Mutating a nanobody against the sulfurtransferase TusD

The target, TusD, as modelled: MRFALMVTGPAYGTQQASSALQFAQAVLAEGHELSSVFFYREGVYNANQFTSPASDEYDLVRGWQALNETQGVELHICVAAALRRGVADETEAKRLGLSGANLQHGFTLSGLGALAQAALTCDRMVQF

The starting nanobody: EVQLVESGGGLVQAGGSLRLSCVASGIINKRDIEAWYRQPPGNERDWVATIFDHDSSTADSVKGRFTVSRDNAKNTLYLQMNSLEPEDTATYYCWDIEGNIWGQGTLVTVSS

Predicted complex (target, then binder):
Amino acid sequence: MRFALMVTGPAYGTQQASSALQFAQAVLAEGHELSSVFFYREGVYNANQFTSPASDEYDLVRGWQALNETQGVELHICVAAALRRGVADETEAKRLGLSGANLQHGFTLSGLGALAQAALTCDRMVQF
Amino acid sequence: EVQLVESGGGLVQAGGSLRLSCVASGIINKRDIEAWYRQPPGNERDWVATIFDHDSSTADSVKGRFTVSRDNAKNTLYLQMNSLEPEDTATYYCWDIEGNIWGQGTLVTVSS
Repeated sequence: MRFALMVTGPAYGTQQASSALQFAQAVLAEGHELSSVFFYREGVYNANQFTSPASDEYDLVRGWQALNETQGVELHICVAAALRRGVADETEAKRLGLSGANLQHGFTLSGLGALAQAALTCDRMVQF
Repeated sequence: EVQLVESGGGLVQAGGSLRLSCVASGIINKRDIEAWYRQPPGNERDWVATIFDHDSSTADSVKGRFTVSRDNAKNTLYLQMNSLEPEDTATYYCWDIEGNIWGQGTLVTVSS
């Protein structure tokens, strides 16, 4: 079964993102496909490389990055939501005249069209 | 249970306009990401337009001709289609992320 996930919650402060990552790991461990995870609203904070959790906290930002690197899961960040919340890649940072980019490696800023395409190709979409 | 119902399709001459509506029934607490898709005869379903909060985006093939909007008070998603071309002939579907649900579609036929 092919899954796509939608994540609306920030990396910390709620259980939404941690539950989503646990679900993603479980889906892949059970032999299902997870082609993409889409982050919107506060979910875009999962891609902020400047996130520095306490030493006894799970590092969700790097947990997501590891999922992309080891399993090939695409991590799409809604570009409008990200820029509104101060998350930018190099391209957008230069275009906007920002002092630097903070998008974590393994994530991609994406337009709404990419999100819309996932709805056409997945069997199940799960929102956190 | 939530249902989406598209309407407003029909036969129109090239250069004409149509406005499609998509009404949601049932419990959708907050409409969020919603989109229009179309399936031309004998082809796969393609993305047309997406609305997210007060942002929107449209496919390049319809940019400048189609506009997505919604009226939350009426619980209705709209697609305004202007300068229609025969290539716009398709069944048009709406989609809502909250329930990951689709409508049954409304047929638009653009004659030359």

The site included a hydrophobic stretch of TusD helix running from Leu112 to Leu120, with Met6, Met125 and Gln127 on nearby strands. Alongside lay Tyr40 and Arg41 in a loop and Arg84 in another helix. The nanobody met this surface with all three CDRs and framework residues such as Tyr37 and Trp47. Numbering is sequential along each chain, not by an antibody scheme.

Every structure and outcome here came from computational prediction, and none from an assay. Each design was made from, and compared with, the best so far, called the parent. Mutated residues always belonged to the nanobody.

Design 1. D55I replaced a CDR2 aspartate that formed a salt bridge with TusD Arg84. Predicted affinity fell sharply. The model could not place the mutant reliably, so its contacts were unknown. Isoleucine cannot pair with an arginine's charge, and losing that bridge was the likely cause.

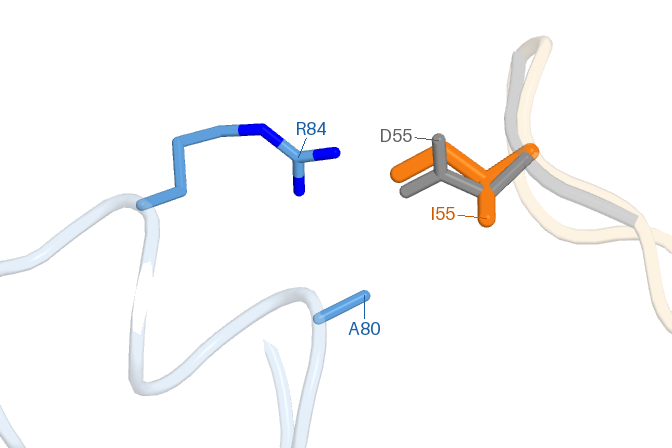
D55I laid onto the parent's pose near Ala80 and Arg84, with the old side chain gray, the new one orange and target residues blue. Each close-up shows one of several predicted models, with close polar atoms joined by dashes; only those that persist from model to model count as bonds in the text.

Design 2. K30D and I33E changed CDR1, where Lys30 sat near the like charge of TusD Arg41 and Ile33 rested against the target's Tyr40 and Leu115. The predicted effect was strongly negative, and no dependable pose emerged. Putting a carboxylate against hydrophobic side chains may have been costly, but the two mutations could not be judged separately.

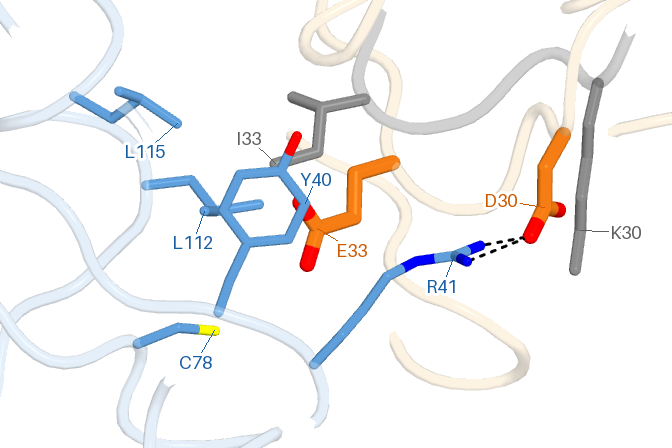
K30D and I33E, with target residues including Tyr40, Arg41 and Leu115.

Design 3. I33L swapped the isoleucine that touched TusD Tyr40 and Leu115 for its isomer. Predicted binding was essentially unchanged, and the parent stayed. Leucine kept the Leu115 contact but not the one with Tyr40, suggesting that the exact branching mattered little here.

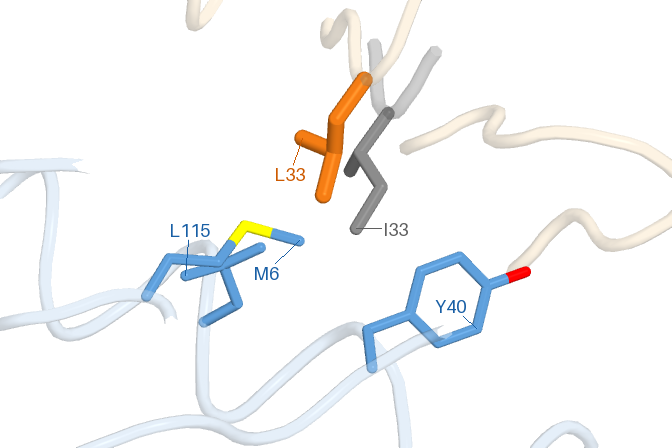
I33L, with target Met6, Tyr40 and Leu115.

Design 4. I33L was combined with I97L in CDR3, where Ile97 lay against TusD Met6 and Met125. The predicted effect was neutral, so neither was kept. Leu33 again touched Leu115, while Leu97 held Met125 and traded Met6 for Gln127. Both positions apparently tolerated a similar aliphatic side chain.

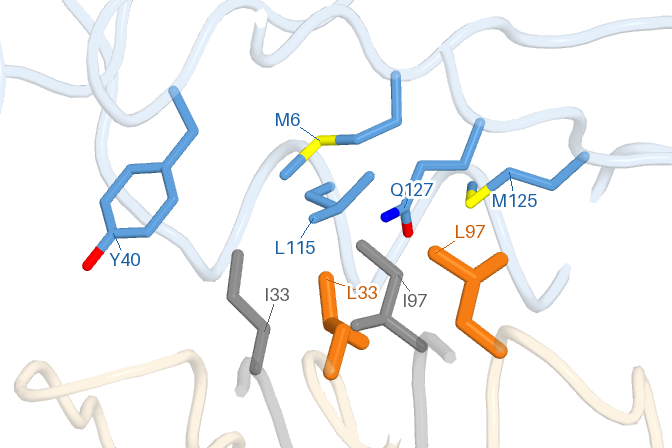
I33L and I97L, with target Met6, Tyr40, Leu115, Met125 and Gln127.

Design 5. S57D altered a CDR2 serine touching TusD Leu112, and N100K a CDR3 asparagine touching Met125. The pair was predicted to improve binding and became the parent. Asp57 hydrogen-bonded to the backbone of Leu112 and Gly113, whereas Lys100 had no lasting contact with the target. Free backbone NH groups at the start of a helix suit a carboxylate, making Asp57 the more plausible contributor, although it was not tested alone.

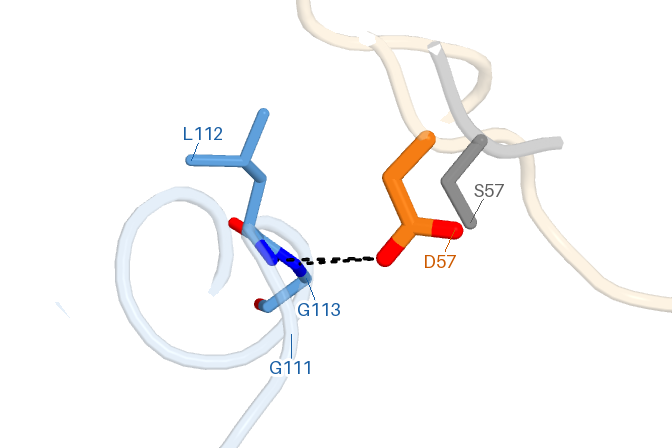
S57D, with target Gly111, Leu112 and Gly113.

Design 6. T50S and D53K both lay in CDR2. Thr50 touched TusD Leu112, and in this parent Asp53 formed a salt bridge with Arg41. Predicted affinity fell. Ser50 still reached Leu112, but Lys53 set a positive charge beside Arg41. The nanobody's Asp32 also lost its bonds to Arg41 and Gln127, and its Tyr37 stopped packing against Ala116. Repulsion was a likely reason, though the smaller serine may have contributed.

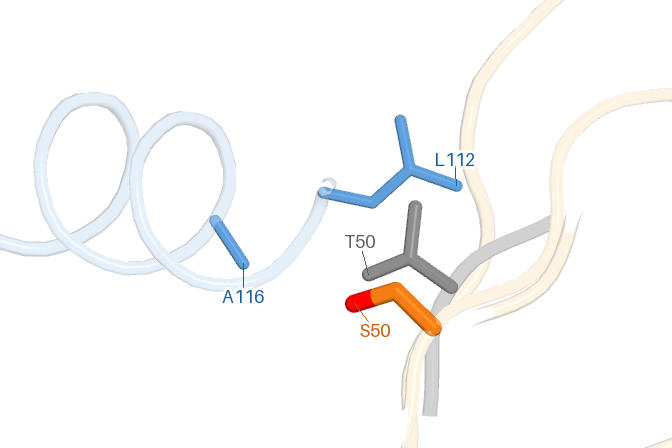
T50S, with target Leu112 and Ala116.

Design 7. R31D reversed the charge of a CDR1 residue that had no consistent contact with TusD. The predicted effect was positive, and this became the parent. Asp31 formed a salt bridge with the target's Arg41, while neighboring Asp32 gave up its bonds to Arg41 and Gln127. Since one bridge replaced another, the benefit may have come from better geometry or from removing a positive charge near Arg41.

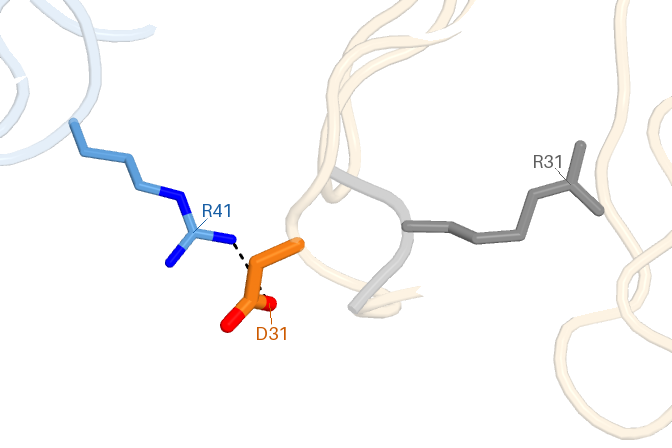
R31D and target Arg41, with the old binder laid onto the new pose.

Design 8. H54E replaced a CDR2 histidine that only grazed TusD Tyr40. Predicted affinity rose, and the mutation was carried forward. Glu54 formed a salt bridge with Arg84. Around it, the nanobody's Thr50 reached Ala116, Phe52 reached Leu115 and Asp53 hydrogen-bonded to Tyr40, while other contacts lapsed, including Tyr37's bond to the Ala116 backbone. The gain could have come from the bridge or from this wider resettling.

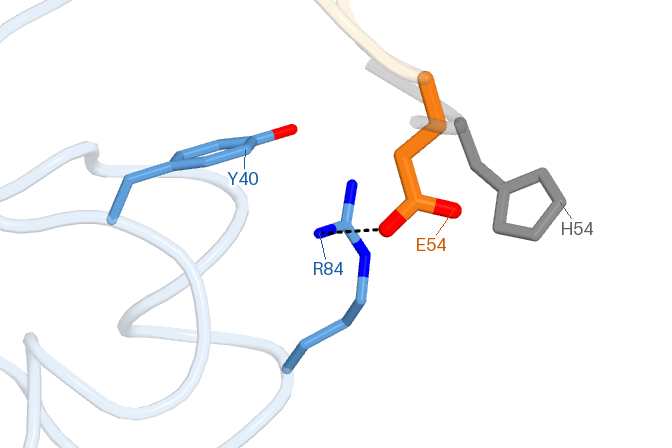
H54E, with target Tyr40 and Arg84.

Design 9. I33L was paired with D53F. Ile33 touched TusD Leu115, while Asp53 lay against Tyr40, hydrogen-bonded to it and bridged to Arg41. These mutations were predicted to impair binding. Leu33 kept its contact, and Phe53 lay against Tyr40 and Arg41 without the polar bonds, although the nanobody's Glu54 picked up a bridge to Arg41. Because I33L had been neutral in an earlier parent, losing the acid at 53 was the likelier cause.

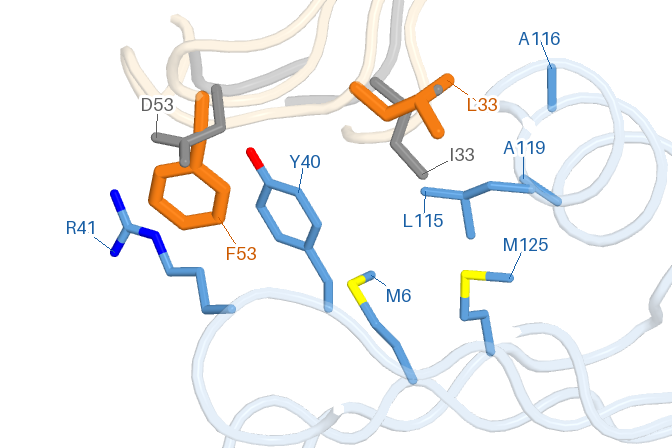
I33L and D53F, with target residues including Tyr40, Arg41 and Leu115.

Design 10. D53M removed the same partner of TusD Tyr40 and Arg41, and W95Y changed a CDR3 tryptophan resting on Ala119 and Leu120. The predicted effect was negative. Met53 found no stable contact, and Tyr95 only brushed Ala119. Framework contacts with Ala116 were gained, but the nanobody's Thr50, Phe52 and Ile97 each lost packing. Either the missing charge or the smaller ring could have been responsible.

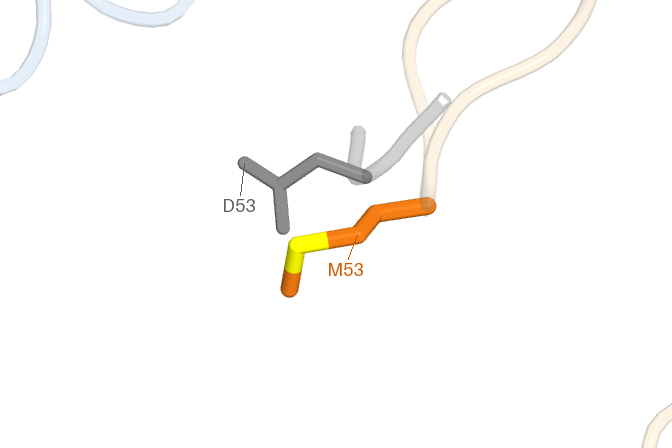
D53M, with the old binder laid onto the new pose and no target residue near enough to draw.

Design 11. D53E lengthened the acid facing TusD Tyr40 and Arg41 by one methylene. Predicted affinity held about level, and the parent was retained. Glu53 kept the salt bridge and the packing against Tyr40 but lost the hydrogen bond, while the nanobody's Phe52 gained Leu112. Charge seemed to matter more here than length.

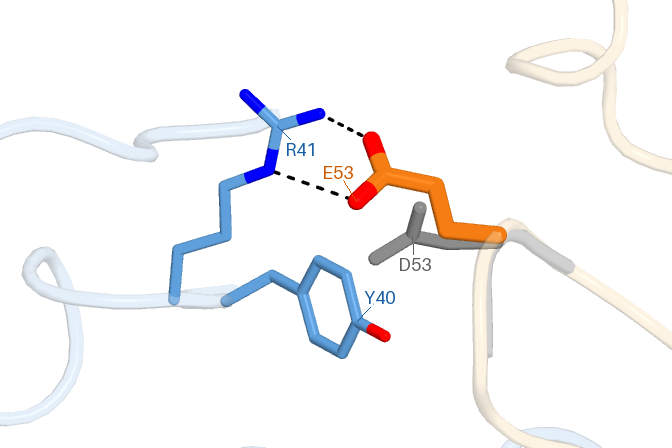
D53E, with target Tyr40 and Arg41.

Design 12. F52Y added a hydroxyl to the CDR2 ring that lay against TusD Met6, Tyr40 and Leu115, and D53F replaced the acid bonded to Tyr40 and Arg41. Together they were predicted to impair binding. Tyr52 kept its contacts, added Leu112 and hydrogen-bonded to Gln127, while Phe53 again offered only packing. The additions apparently did not offset the lost polar bonds, though the tyrosine's own effect remained unknown.

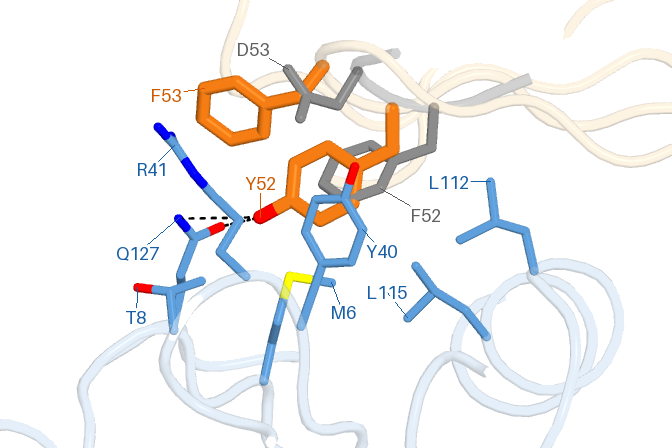
F52Y and D53F, with target residues including Met6, Tyr40, Arg41 and Gln127.

Design 13. F52Y, at the ring touching TusD Met6, Tyr40 and Leu115, was combined with D55S. Asp55 bridged to Arg84 and both touched and hydrogen-bonded to Tyr40. Predicted affinity fell steeply. The nanobody shifted on the target, leaving Tyr52 against Tyr40, Cys78, Ala81 and Leu112, and Ser55 just skimming Ala80 and Leu112. Together with design 1, this suggested that Asp55 helped anchor the pose.

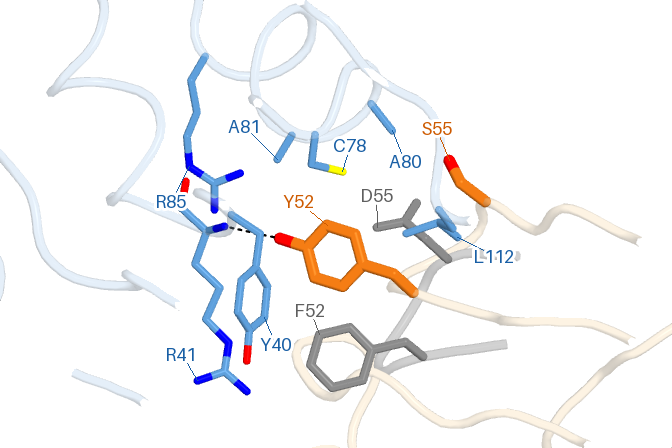
F52Y and D55S, with target residues including Tyr40, Cys78, Ala80, Ala81 and Leu112.

Design 14. D57E extended the aspartate that touched TusD Leu112 and hydrogen-bonded to its backbone. The predicted effect was negative. Glu57 kept both interactions and added Gly111, so its own contacts did not explain the decline. The longer side chain may have nudged CDR2, since the nanobody's Thr50 lost Ala116 and Asp53 lost its hydrogen bond to Tyr40.

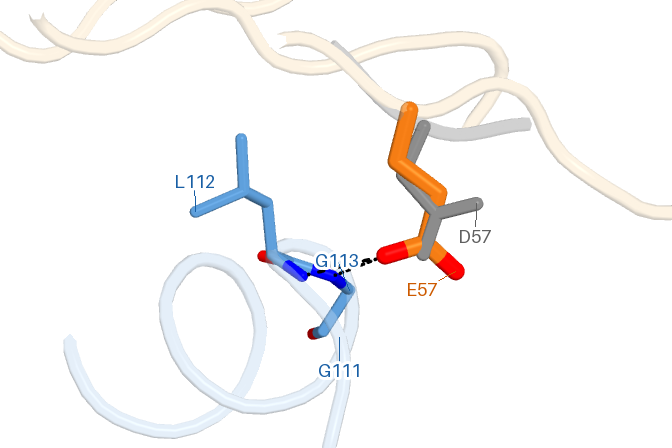
D57E, with target Gly111, Leu112 and Gly113.

Design 15. D53E, at the acid bonded to TusD Tyr40 and Arg41, was joined by E98M, at a CDR3 glutamate with no regular target contact. Predicted affinity rose, and both entered the new parent. Glu53 kept only the Arg41 bridge, while Met98 settled against Met125 and Gln127. The nanobody's Tyr37 regained its hold on Ala116, and Ile33 moved from Leu115 to Met6. D53E alone had been neutral in the same parent, so the gain probably came from methionine covering more of the target's strand.

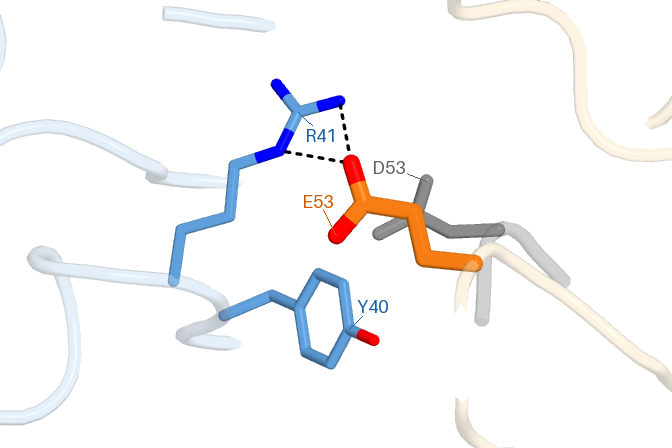
D53E, with target Tyr40 and Arg41.

Design 16. E53T and D55Y replaced the acids that bridged to TusD Arg41 and Arg84, respectively, with Asp55 also bonding to Tyr40. They were predicted to impair binding severely. Thr53 hardly reached Tyr40 and Arg41, Tyr55 lay against Tyr40 and Ala80, and the nanobody's Asp57 lost its contacts with Gly111 and Gly113. Aromatic packing seemed a poor substitute for the lost salt bridges.

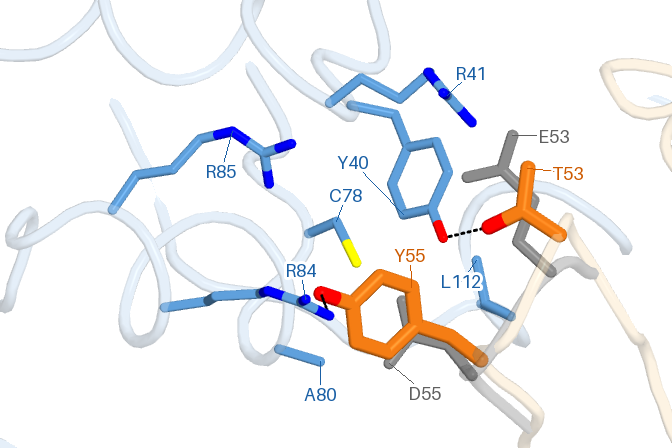
E53T and D55Y, with target residues including Tyr40, Arg41, Ala80 and Arg84.

Design 17. I33E changed the isoleucine now touching TusD Met6, and I97Y the one now touching Ala116 and Ala119. The predicted effect was strongly negative. Glu33 stayed against Met6, Tyr97 added Leu115 to the earlier contacts, and the nanobody's Asp57 again lost Gly111 and Gly113. An unpaired charge in hydrophobic surroundings would fit both this result and design 2, but the bulkier tyrosine could also have been at fault.

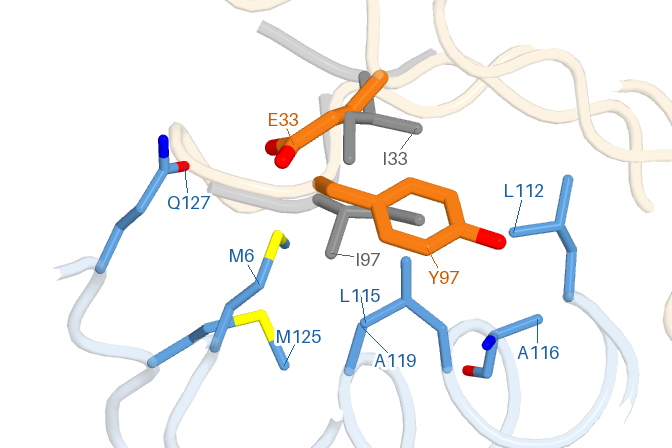
I33E and I97Y, with target residues including Met6, Leu115, Ala116 and Ala119.

Design 18. T50I replaced the threonine on TusD Leu112, and E54K reversed the charge of a glutamate that now touched Arg84 without a salt bridge. The pair was predicted to improve binding and was kept. Ile50 covered both Leu112 and Ala116, while Lys54 made only glancing contact with Tyr40. The nanobody's Phe52, Glu53 and Asp57 gained packing, though Ile97 lost Ala116. Better hydrophobic cover of the helix was a plausible reason, but neither mutation was isolated. An acid at 54 was apparently dispensable in this setting.

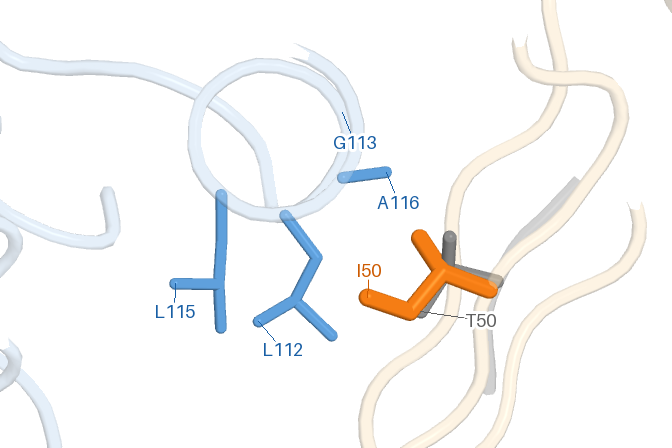
T50I, with target Leu112, Gly113, Leu115 and Ala116.

Design 18 was the best overall, with a confidently modelled interface and predicted binding far better than at the start. It carried R31D, T50I, D53E, H54K, S57D, E98M and N100K.

Its sequence: EVQLVESGGGLVQAGGSLRLSCVASGIINKDDIEAWYRQPPGNERDWVAIIFEKDSDTADSVKGRFTVSRDNAKNTLYLQMNSLEPEDTATYYCWDIMGKIWGQGTLVTVSS

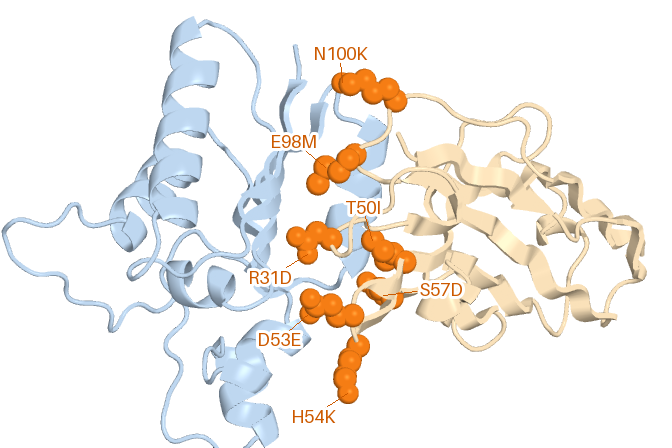
The whole final complex, with the target pale blue, the binder pale orange and side chains that differ from the start as orange spheres.

Against TusD, the predictions favored acids facing the target's arginines. The clearest case was the nanobody's Asp55, paired with Arg84 and Tyr40, since every design that replaced it fared far worse. Arg41 was well served by aspartate at 31 and either aspartate or glutamate at 53. At the start of the Leu112 helix, aspartate at 57 was preferred to glutamate. Position 54 was less demanding, with glutamate and lysine each appearing in an improved design.

Elsewhere the predictions favored hydrophobic cover: isoleucine or leucine at 33 and 97, methionine at 98 over the target's Met125 and Gln127, and probably isoleucine at 50 over Leu112 and Ala116. The nanobody's Phe52 sat against Met6, Tyr40 and Arg41, and its Trp95 against Ala119 and Leu120. Framework Tyr37, Trp47 and Trp102 also lay on the helix but were never varied.

The main thing to avoid, by these predictions, was losing the acid at 55. Neutral or positive residues at 53 and glutamate at 33 also appeared only in poorer designs, though always beside a second mutation. Extra packing did not appear to compensate for giving up the salt bridges at 53 and 55.